The target is a CesT family type III secretion system chaperone from Oxalobacteraceae.

Target sequence: MSNLQYTKLIEDFCADCGMDPALLMDGGPIGIDGVNFSLVFNESVDPDLLFIYCVFGEIEAGKGLEVYRNLLKTNMYLYDGAGPVFTLCSLTGRVILARHCRLDQLGVKELSEILTTDTTQAKTWQAEYLTLVAQ

Starting nanobody (VHH), numbered sequentially along the chain: QVQLVESGGGLVQAGGSLRLSCAASGITFYYAVLAWYRQDPGKQRALVARIEITLRTEYDDSVKGRFTISRDNAKNTVHLQMNSLKPEDTAVYYCNAYVPLYDREYWGQGTQVTVSS

In silico complex, binder last:
Amino acid sequence: MSNLQYTKLIEDFCADCGMDPALLMDGGPIGIDGVNFSLVFNESVDPDLLFIYCVFGEIEAGKGLEVYRNLLKTNMYLYDGAGPVFTLCSLTGRVILARHCRLDQLGVKELSEILTTDTTQAKTWQAEYLTLVAQ
Amino acid sequence: QVQLVESGGGLVQAGGSLRLSCAASGITFYYAVLAWYRQDPGKQRALVARIEITLRTEYDDSVKGRFTISRDNAKNTVHLQMNSLKPEDTAVYYCNAYVPLYDREYWGQGTQVTVSS
């Protein structure tokens, strides 16, 4: 049932936006207005959840101290046991916003709203980061 | 380029109600802590109500039960419903947004609330 919910969601979302579902089913990246996401379902982790990873961007080596401090501060404001968390990709060091959503509460409309919202926030953060490091 | 614009202030009789609104441009409220402050002449701004990203709220003791803060992230607005107004509520009210992601605080220009006897 949970795998069917995931599969149907991805198929319906891809039909709505004109994408090949096979590109998303293995957590392959999806780009929205220059912001990359991965949609990950792993029944062994939780059969009821979809994990959504949003790439906010890279931090230039040696210029991250204040940025990482602000990410940690933001995580404190986001914490409610269910909210998203900022982290670093272990392989690339990129800033990632990680969230989970219940599949039984997540349709195409809700998924599209999350992706749009996180895209806007990522682009705003990128603009603020570029301003900070240029000083 | 970030702008917060308050509206809904004005003159009202004691016991009446007002709804303050604050609309933002140049920033999205999704990851902002939002608040309303008041300022009396010659004093520092004081917190009236705050709503966190998680929707938890905090109120000054003098307004609990009478004022309600709410947010609409999709419309990029925050509101203060002010009921059972008293002359002591007379002040300039300011919209405030704090974005911890890049440690920035933004203020509106303020809106006058005047409560007559």

All structures and binding outcomes here are computed predictions, and none has been measured.

## Design 1: Y31N

The Y31N variant underperforms its parent, the starting nanobody, in predicted binding. In the parent, Tyr31 of CDR1 lies against the target's Leu78, Phe86, Leu97 and Gln121 and hydrogen-bonds to Arg99 and Asp118. The variant has no reliable modelled pose, so its contacts are unknown. A small, polar asparagine probably cannot cover this largely hydrophobic patch as an aromatic ring does. The edit is dropped.

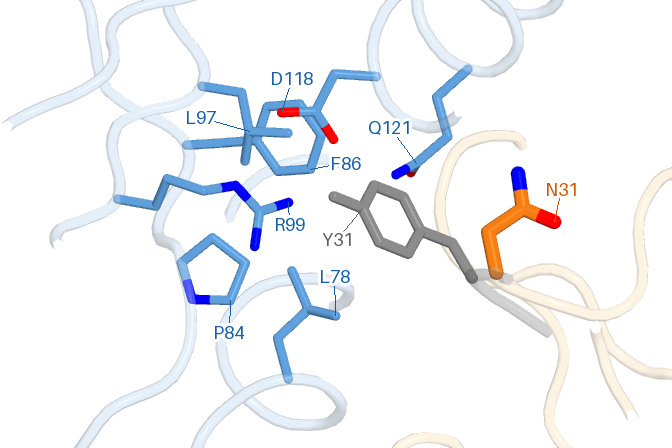
Y31N, with the old side chain in gray, the new one in orange, and target residues Leu78, Pro84, Phe86, Leu97, Arg99, Asp118 and Gln121 in blue. Here and below, any dashes link polar atoms that lie close in one sampled model; the text follows the consensus of the predictions, so the two can differ.

## Design 2: Y30S and Y98I

Together, Y30S and Y98I compromise predicted affinity. The parent's Tyr30, in CDR1, rests on target Thr117, while its Tyr98, in CDR3, hydrogen-bonds to target Lys73 and leans on Tyr77. Serine offers much less surface, and an isoleucine side chain cannot hydrogen-bond. Either loss could matter, but the variant cannot be placed with confidence, and the parent stays.

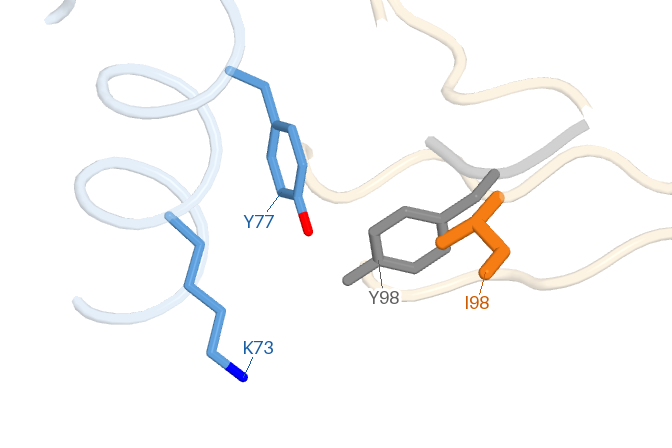
Y98I beside target residues Lys73 and Tyr77.

## Design 3: Y31T and D103H

If the binder acquires Y31T and D103H, the complex is expected to be less stable. Threonine removes the ring at position 31. In CDR3, histidine removes the negative charge of Asp103, which forms a salt bridge with target Lys73 but also sits near the like-charged Glu66. Any relief from that repulsion seems outweighed, though there is no dependable structure to show how. Neither edit is kept.

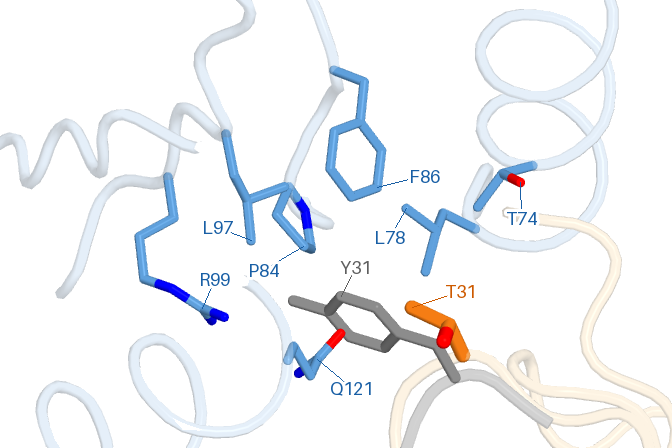
Y31T among target residues including Leu78, Phe86, Leu97 and Gln121.

## Design 4: Y30F, Y31L and V33T

The bottom line on Y30F, Y31L and V33T is far poorer predicted binding. These CDR1 edits remove a hydroxyl from the ring on target Thr117, replace the ring on Leu78 and Phe86 with an aliphatic group, and add polarity where the binder's Val33 meets target Tyr77. No trustworthy pose emerges, and the loss cannot be assigned to one edit. All are discarded.

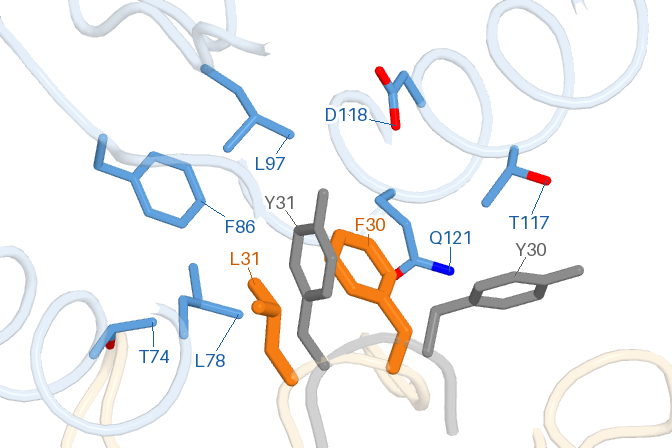
Y31L and Y30F, with target residues including Leu78, Phe86, Thr117 and Gln121.

## Design 5: Y98K and R104F

As modelled, Y98K with R104F is a loss for binding. In the parent's CDR3, Tyr98 hydrogen-bonds to target Lys73, and Arg104 forms a salt bridge with target Glu128. A lysine at 98 might be repelled by Lys73, and phenylalanine has no charge to pair with Glu128. The variant's placement is too uncertain to separate these possibilities, and the parent stands.

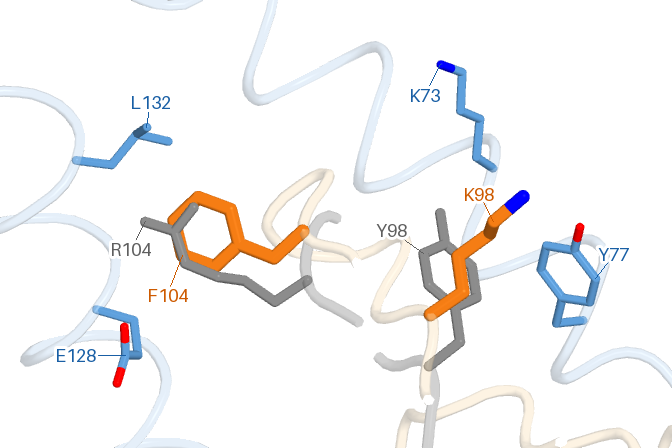
R104F and Y98K, with target residues Lys73, Tyr77, Glu128 and Leu132.

## Design 6: L101W

In silico, the L101W variant's affinity is on par with the parent's. Leu101 of CDR3 nestles among the target's Thr74, Phe86, Gln121 and Trp125, and its backbone hydrogen-bonds to Thr74. Tryptophan preserves all this and also reaches Phe56.

Elsewhere, binder Thr28 trades target Thr120 for Thr124 and a hydrogen bond to Gln121. Binder Tyr30 gains contact with Gln121, while binder Tyr102 loses Thr124. The pocket apparently accepts a larger hydrophobic group without net benefit, so Leu101 stays.

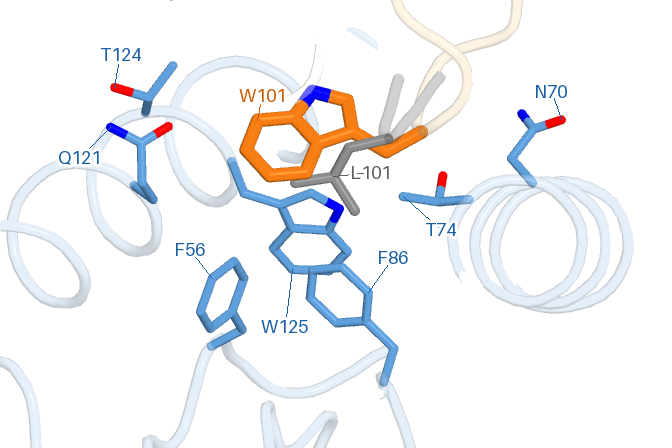
L101W among target residues including Phe56, Thr74, Phe86, Gln121 and Trp125.

## Design 7: R56V and R104N

The variant carrying R56V and R104N falls far short of the parent in predicted binding. Arg56 of CDR2 only grazes the target's loop residues Tyr79 and Asp80, whereas Arg104 pairs with target Glu128. Both edits remove a positive charge near an acidic residue, which may contribute, but without a credible pose the size of the drop is unexplained. Both arginines are retained.

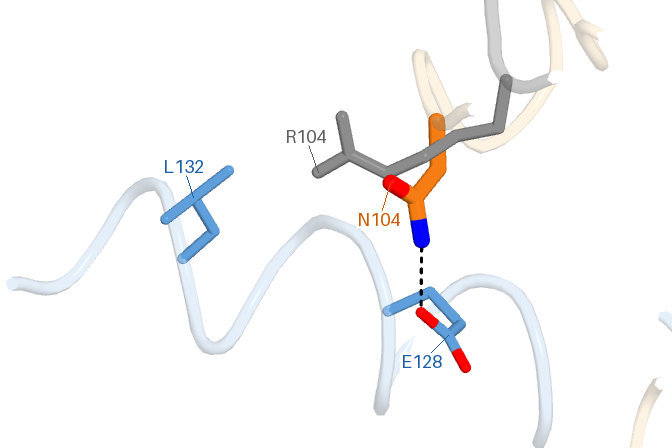
R104N near target residues Glu128 and Leu132.

## Design 8: I53M

The I53M edit boosts predicted affinity. Ile53 of CDR2 contacts target Leu78, and methionine spans both Leu78 and its helix neighbour Tyr77. Its longer, flexible side chain plausibly fits this hydrophobic surface better.

Other binder residues adjust too. Glu52 gains contact with target Tyr77 and Tyr102 with target Trp125, while Tyr98 and Leu101 lose their packing against target Tyr77 and Thr74, respectively. This design becomes the parent.

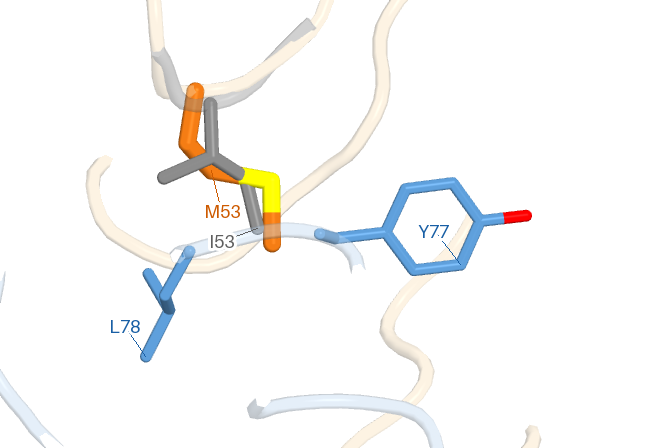
I53M beside target residues Tyr77 and Leu78.

## Design 9: T28L, Y30H and Y102L

With T28L, Y30H and Y102L, the complex is expected to be more stable. In CDR1, Leu28 exchanges threonine's contact with target Thr120 for Gln121, Thr124 and Trp125. His30 stays on target Thr117 and adds packing and a backbone hydrogen bond to Gln121. In CDR3, Leu102 keeps the target's Trp125 and Glu128, leaves Thr124, and picks up Tyr129 and Leu132. Better nonpolar coverage of this helical face is a likely explanation, although no single edit can take the credit.

Binder Arg56 also gains hydrogen bonds to the target backbone at Tyr77 and Tyr79, and binder Leu101 loses Gln121. The binder's Tyr31 gives up its hydrogen bonds to Arg99 and Asp118 while settling against Phe86, which suggests that its ring matters more than its hydroxyl. All three edits carry forward.

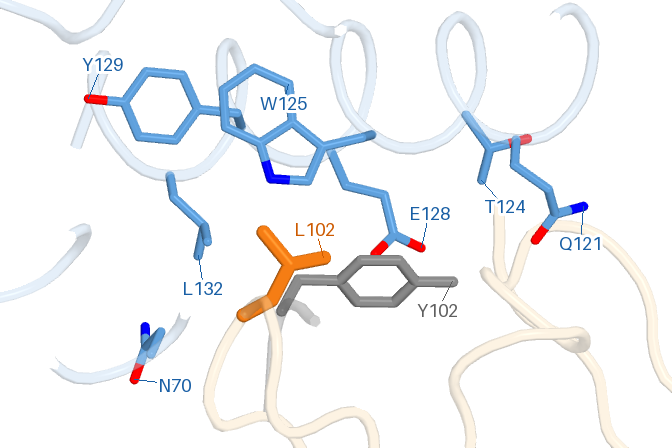
Y102L among target residues including Trp125, Glu128, Tyr129 and Leu132.

## Design 10: I27L and V33I

For I27L and V33I, the computed verdict is improved binding. Both CDR1 positions keep their partners: residue 27 still only brushes target Thr124, and residue 33 still sits against target Tyr77. The extra carbon of Ile33 may fill space beside that ring, but the contacts do not explain the gain. The pair joins the parent.

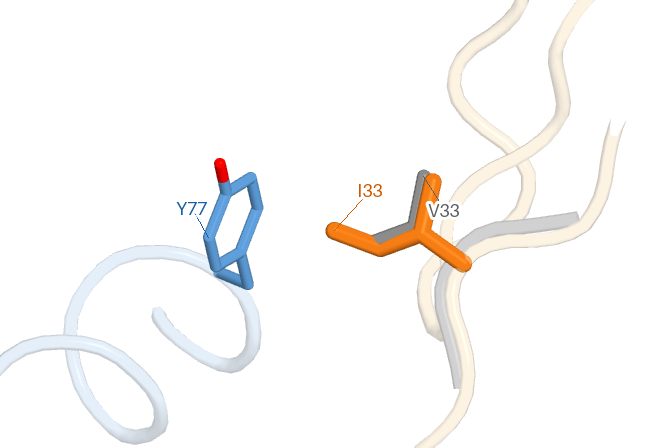
V33I beside target residue Tyr77.

## Design 11: F29I, Y31L and T54N

Taken together, F29I, Y31L and T54N are a predicted loss for binding. In CDR1, residue 29 loses its faint contact with target Gln121, and Leu31 holds the target's Leu78, Phe86 and Gln121 but no longer reaches Leu97. In CDR2, Asn54 keeps threonine's contact with target Leu78 and leaves Asp80 for Tyr77 and Tyr79, hydrogen-bonding to their backbone. Binder Leu28 shifts its packing from Gln121, Thr124 and Trp125 to Thr120, gaining a backbone hydrogen bond to Gln121.

The new hydrogen bonds seemingly fail to repay the lost packing, and the edits are set aside.

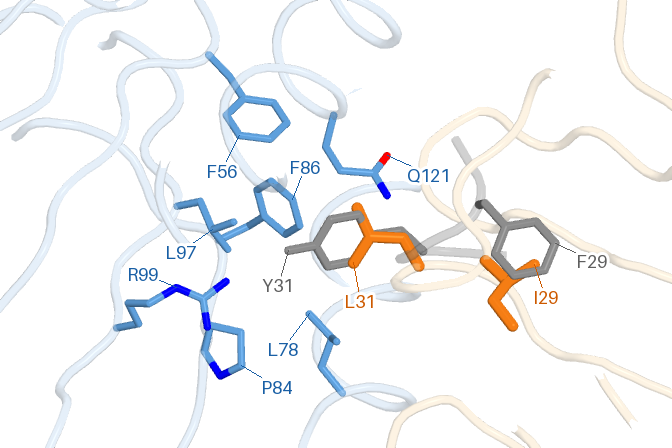
Y31L and F29I, with target residues including Leu78, Phe86, Leu97 and Gln121.

## Design 12: L28S, P100S and L102P

With L28S, P100S and L102P, computed affinity declines sharply relative to the parent. The binder's Leu28 and Leu102 both contact the helix around target Trp125, and Pro100 of CDR3 rests on target Thr74 and Tyr77. The serines remove nonpolar surface, while losing one proline and adding another may reshape CDR3. These remain inferences, since no convincing bound arrangement is found. The parent is unchanged.

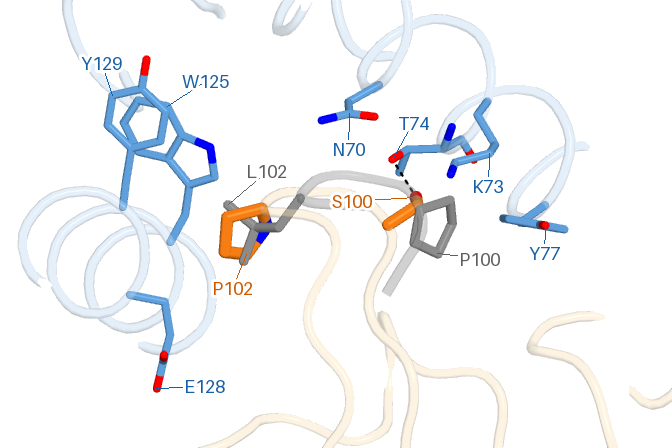
L102P and P100S, with target residues including Thr74, Tyr77, Trp125 and Tyr129.

## Design 13: T54I

The T54I variant parallels the parent in predicted binding. Isoleucine touches target Leu78 and Asp80 just as threonine does. Both side chains are compact and branch at the beta carbon, so shape may count for more than the hydroxyl at this CDR2 position. Thr54 stays.

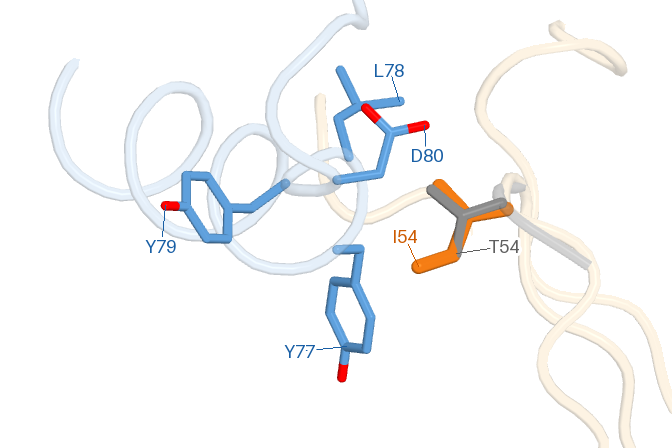
T54I beside target residues Tyr77, Leu78, Tyr79 and Asp80.

## Design 14: T54Y

The T54Y edit weakens modelled affinity. Tyrosine retains the contacts with target Leu78 and Asp80 and extends to Gly83, so lost contacts do not account for the result. Since isoleucine is tolerated, a bulky ring may simply fit less comfortably against this target loop. The edit is not carried forward.

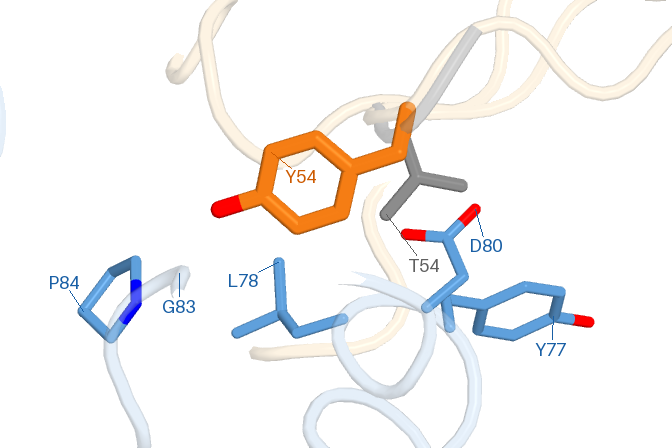
T54Y with target residues Tyr77, Leu78, Asp80, Gly83 and Pro84.

## Design 15: R104H

Once the binder acquires R104H, the complex is predicted to be more stable. In the current parent, Arg104 lies against target Leu132 and no longer makes its original salt bridge to Glu128. Histidine keeps the Leu132 contact, and the binder's nearby Tyr106 gains packing against Glu128. With the charge no longer paired, a shorter side chain may let that tyrosine settle closer. This design becomes the parent.

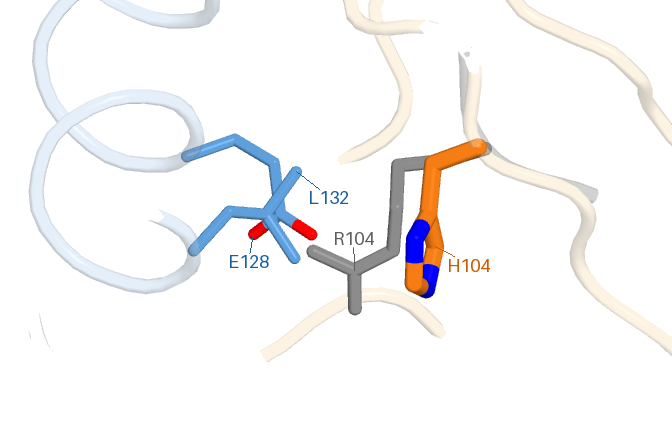
R104H beside target residues Glu128 and Leu132.

## Design 16: Y106M

The upshot of Y106M is much poorer predicted binding. Tyr106 of CDR3 both lies against target Glu128 and hydrogen-bonds to it, whereas methionine finds no lasting contact. Binder His104 also loses target Leu132, and a hydrogen bond gained between binder Arg56 and the backbone of target Tyr79 does not compensate. The tyrosine appears to secure this edge of the interface, and it is retained.

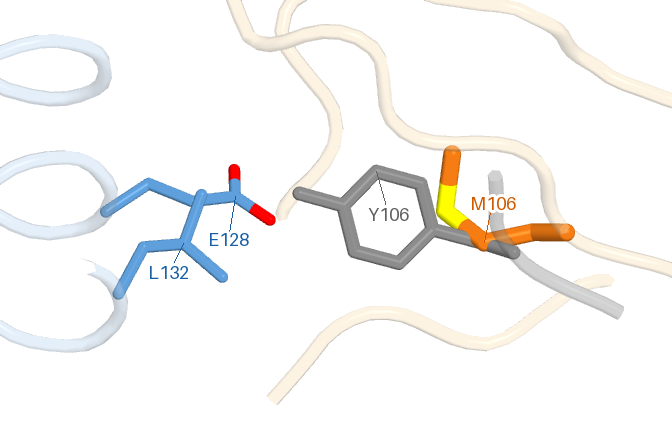
Y106M near target residues Glu128 and Leu132.

## What the target wants

The best design overall is Design 15, which carries I27L, T28L, Y30H, V33I, I53M, Y102L and R104H. It is predicted to bind far better than the starting nanobody, and its interface is modelled with confidence.

Final sequence: QVQLVESGGGLVQAGGSLRLSCAASGLLFHYAILAWYRQDPGKQRALVARIEMTLRTEYDDSVKGRFTISRDNAKNTVHLQMNSLKPEDTAVYYCNAYVPLLDHEYWGQGTQVTVSS

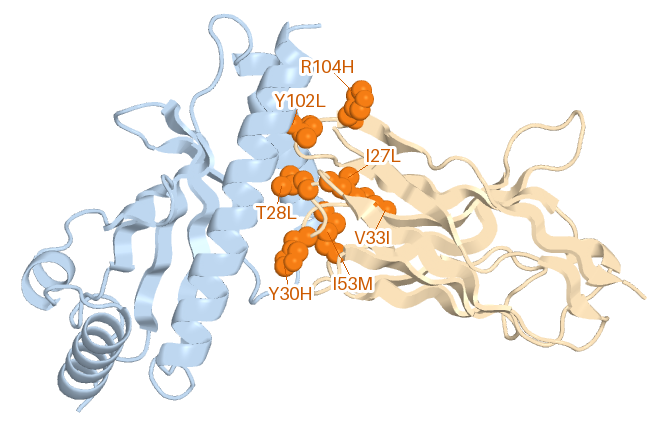
The whole final complex, with the target in pale blue, the binder in pale orange, and side chains that differ from the start as orange spheres.

The predictions favor nonpolar coverage of two helical surfaces and the pocket between them. Around the target's Tyr77 and Leu78, this comes from the binder's Ile33, Met53 and Pro100, with a compact threonine or isoleucine at 54. Along the target helix from Thr117 to Leu132, it comes from Leu28 and Leu102, supported by histidines at 30 and 104. Near target Phe86, the models favor tyrosine at binder position 31 and a hydrophobic residue at 101, where leucine and tryptophan do about equally well.

Polar contacts border this core in the favored design. The binder's Tyr98 and Asp103 engage target Lys73, its Arg56 reaches the backbone of target Tyr77, and its Tyr106 holds target Glu128. The evidence is firmest for Tyr106, since the others are edited only in combinations.

The predictions argue against replacing the tyrosines at 31 and 106, placing a large ring at 54, or stripping nonpolar surface from 28, 100 and 102 together. They do not reward extra contacts or hydrogen bonds automatically, and tend to favor edits that extend packing while leaving the existing anchors in place.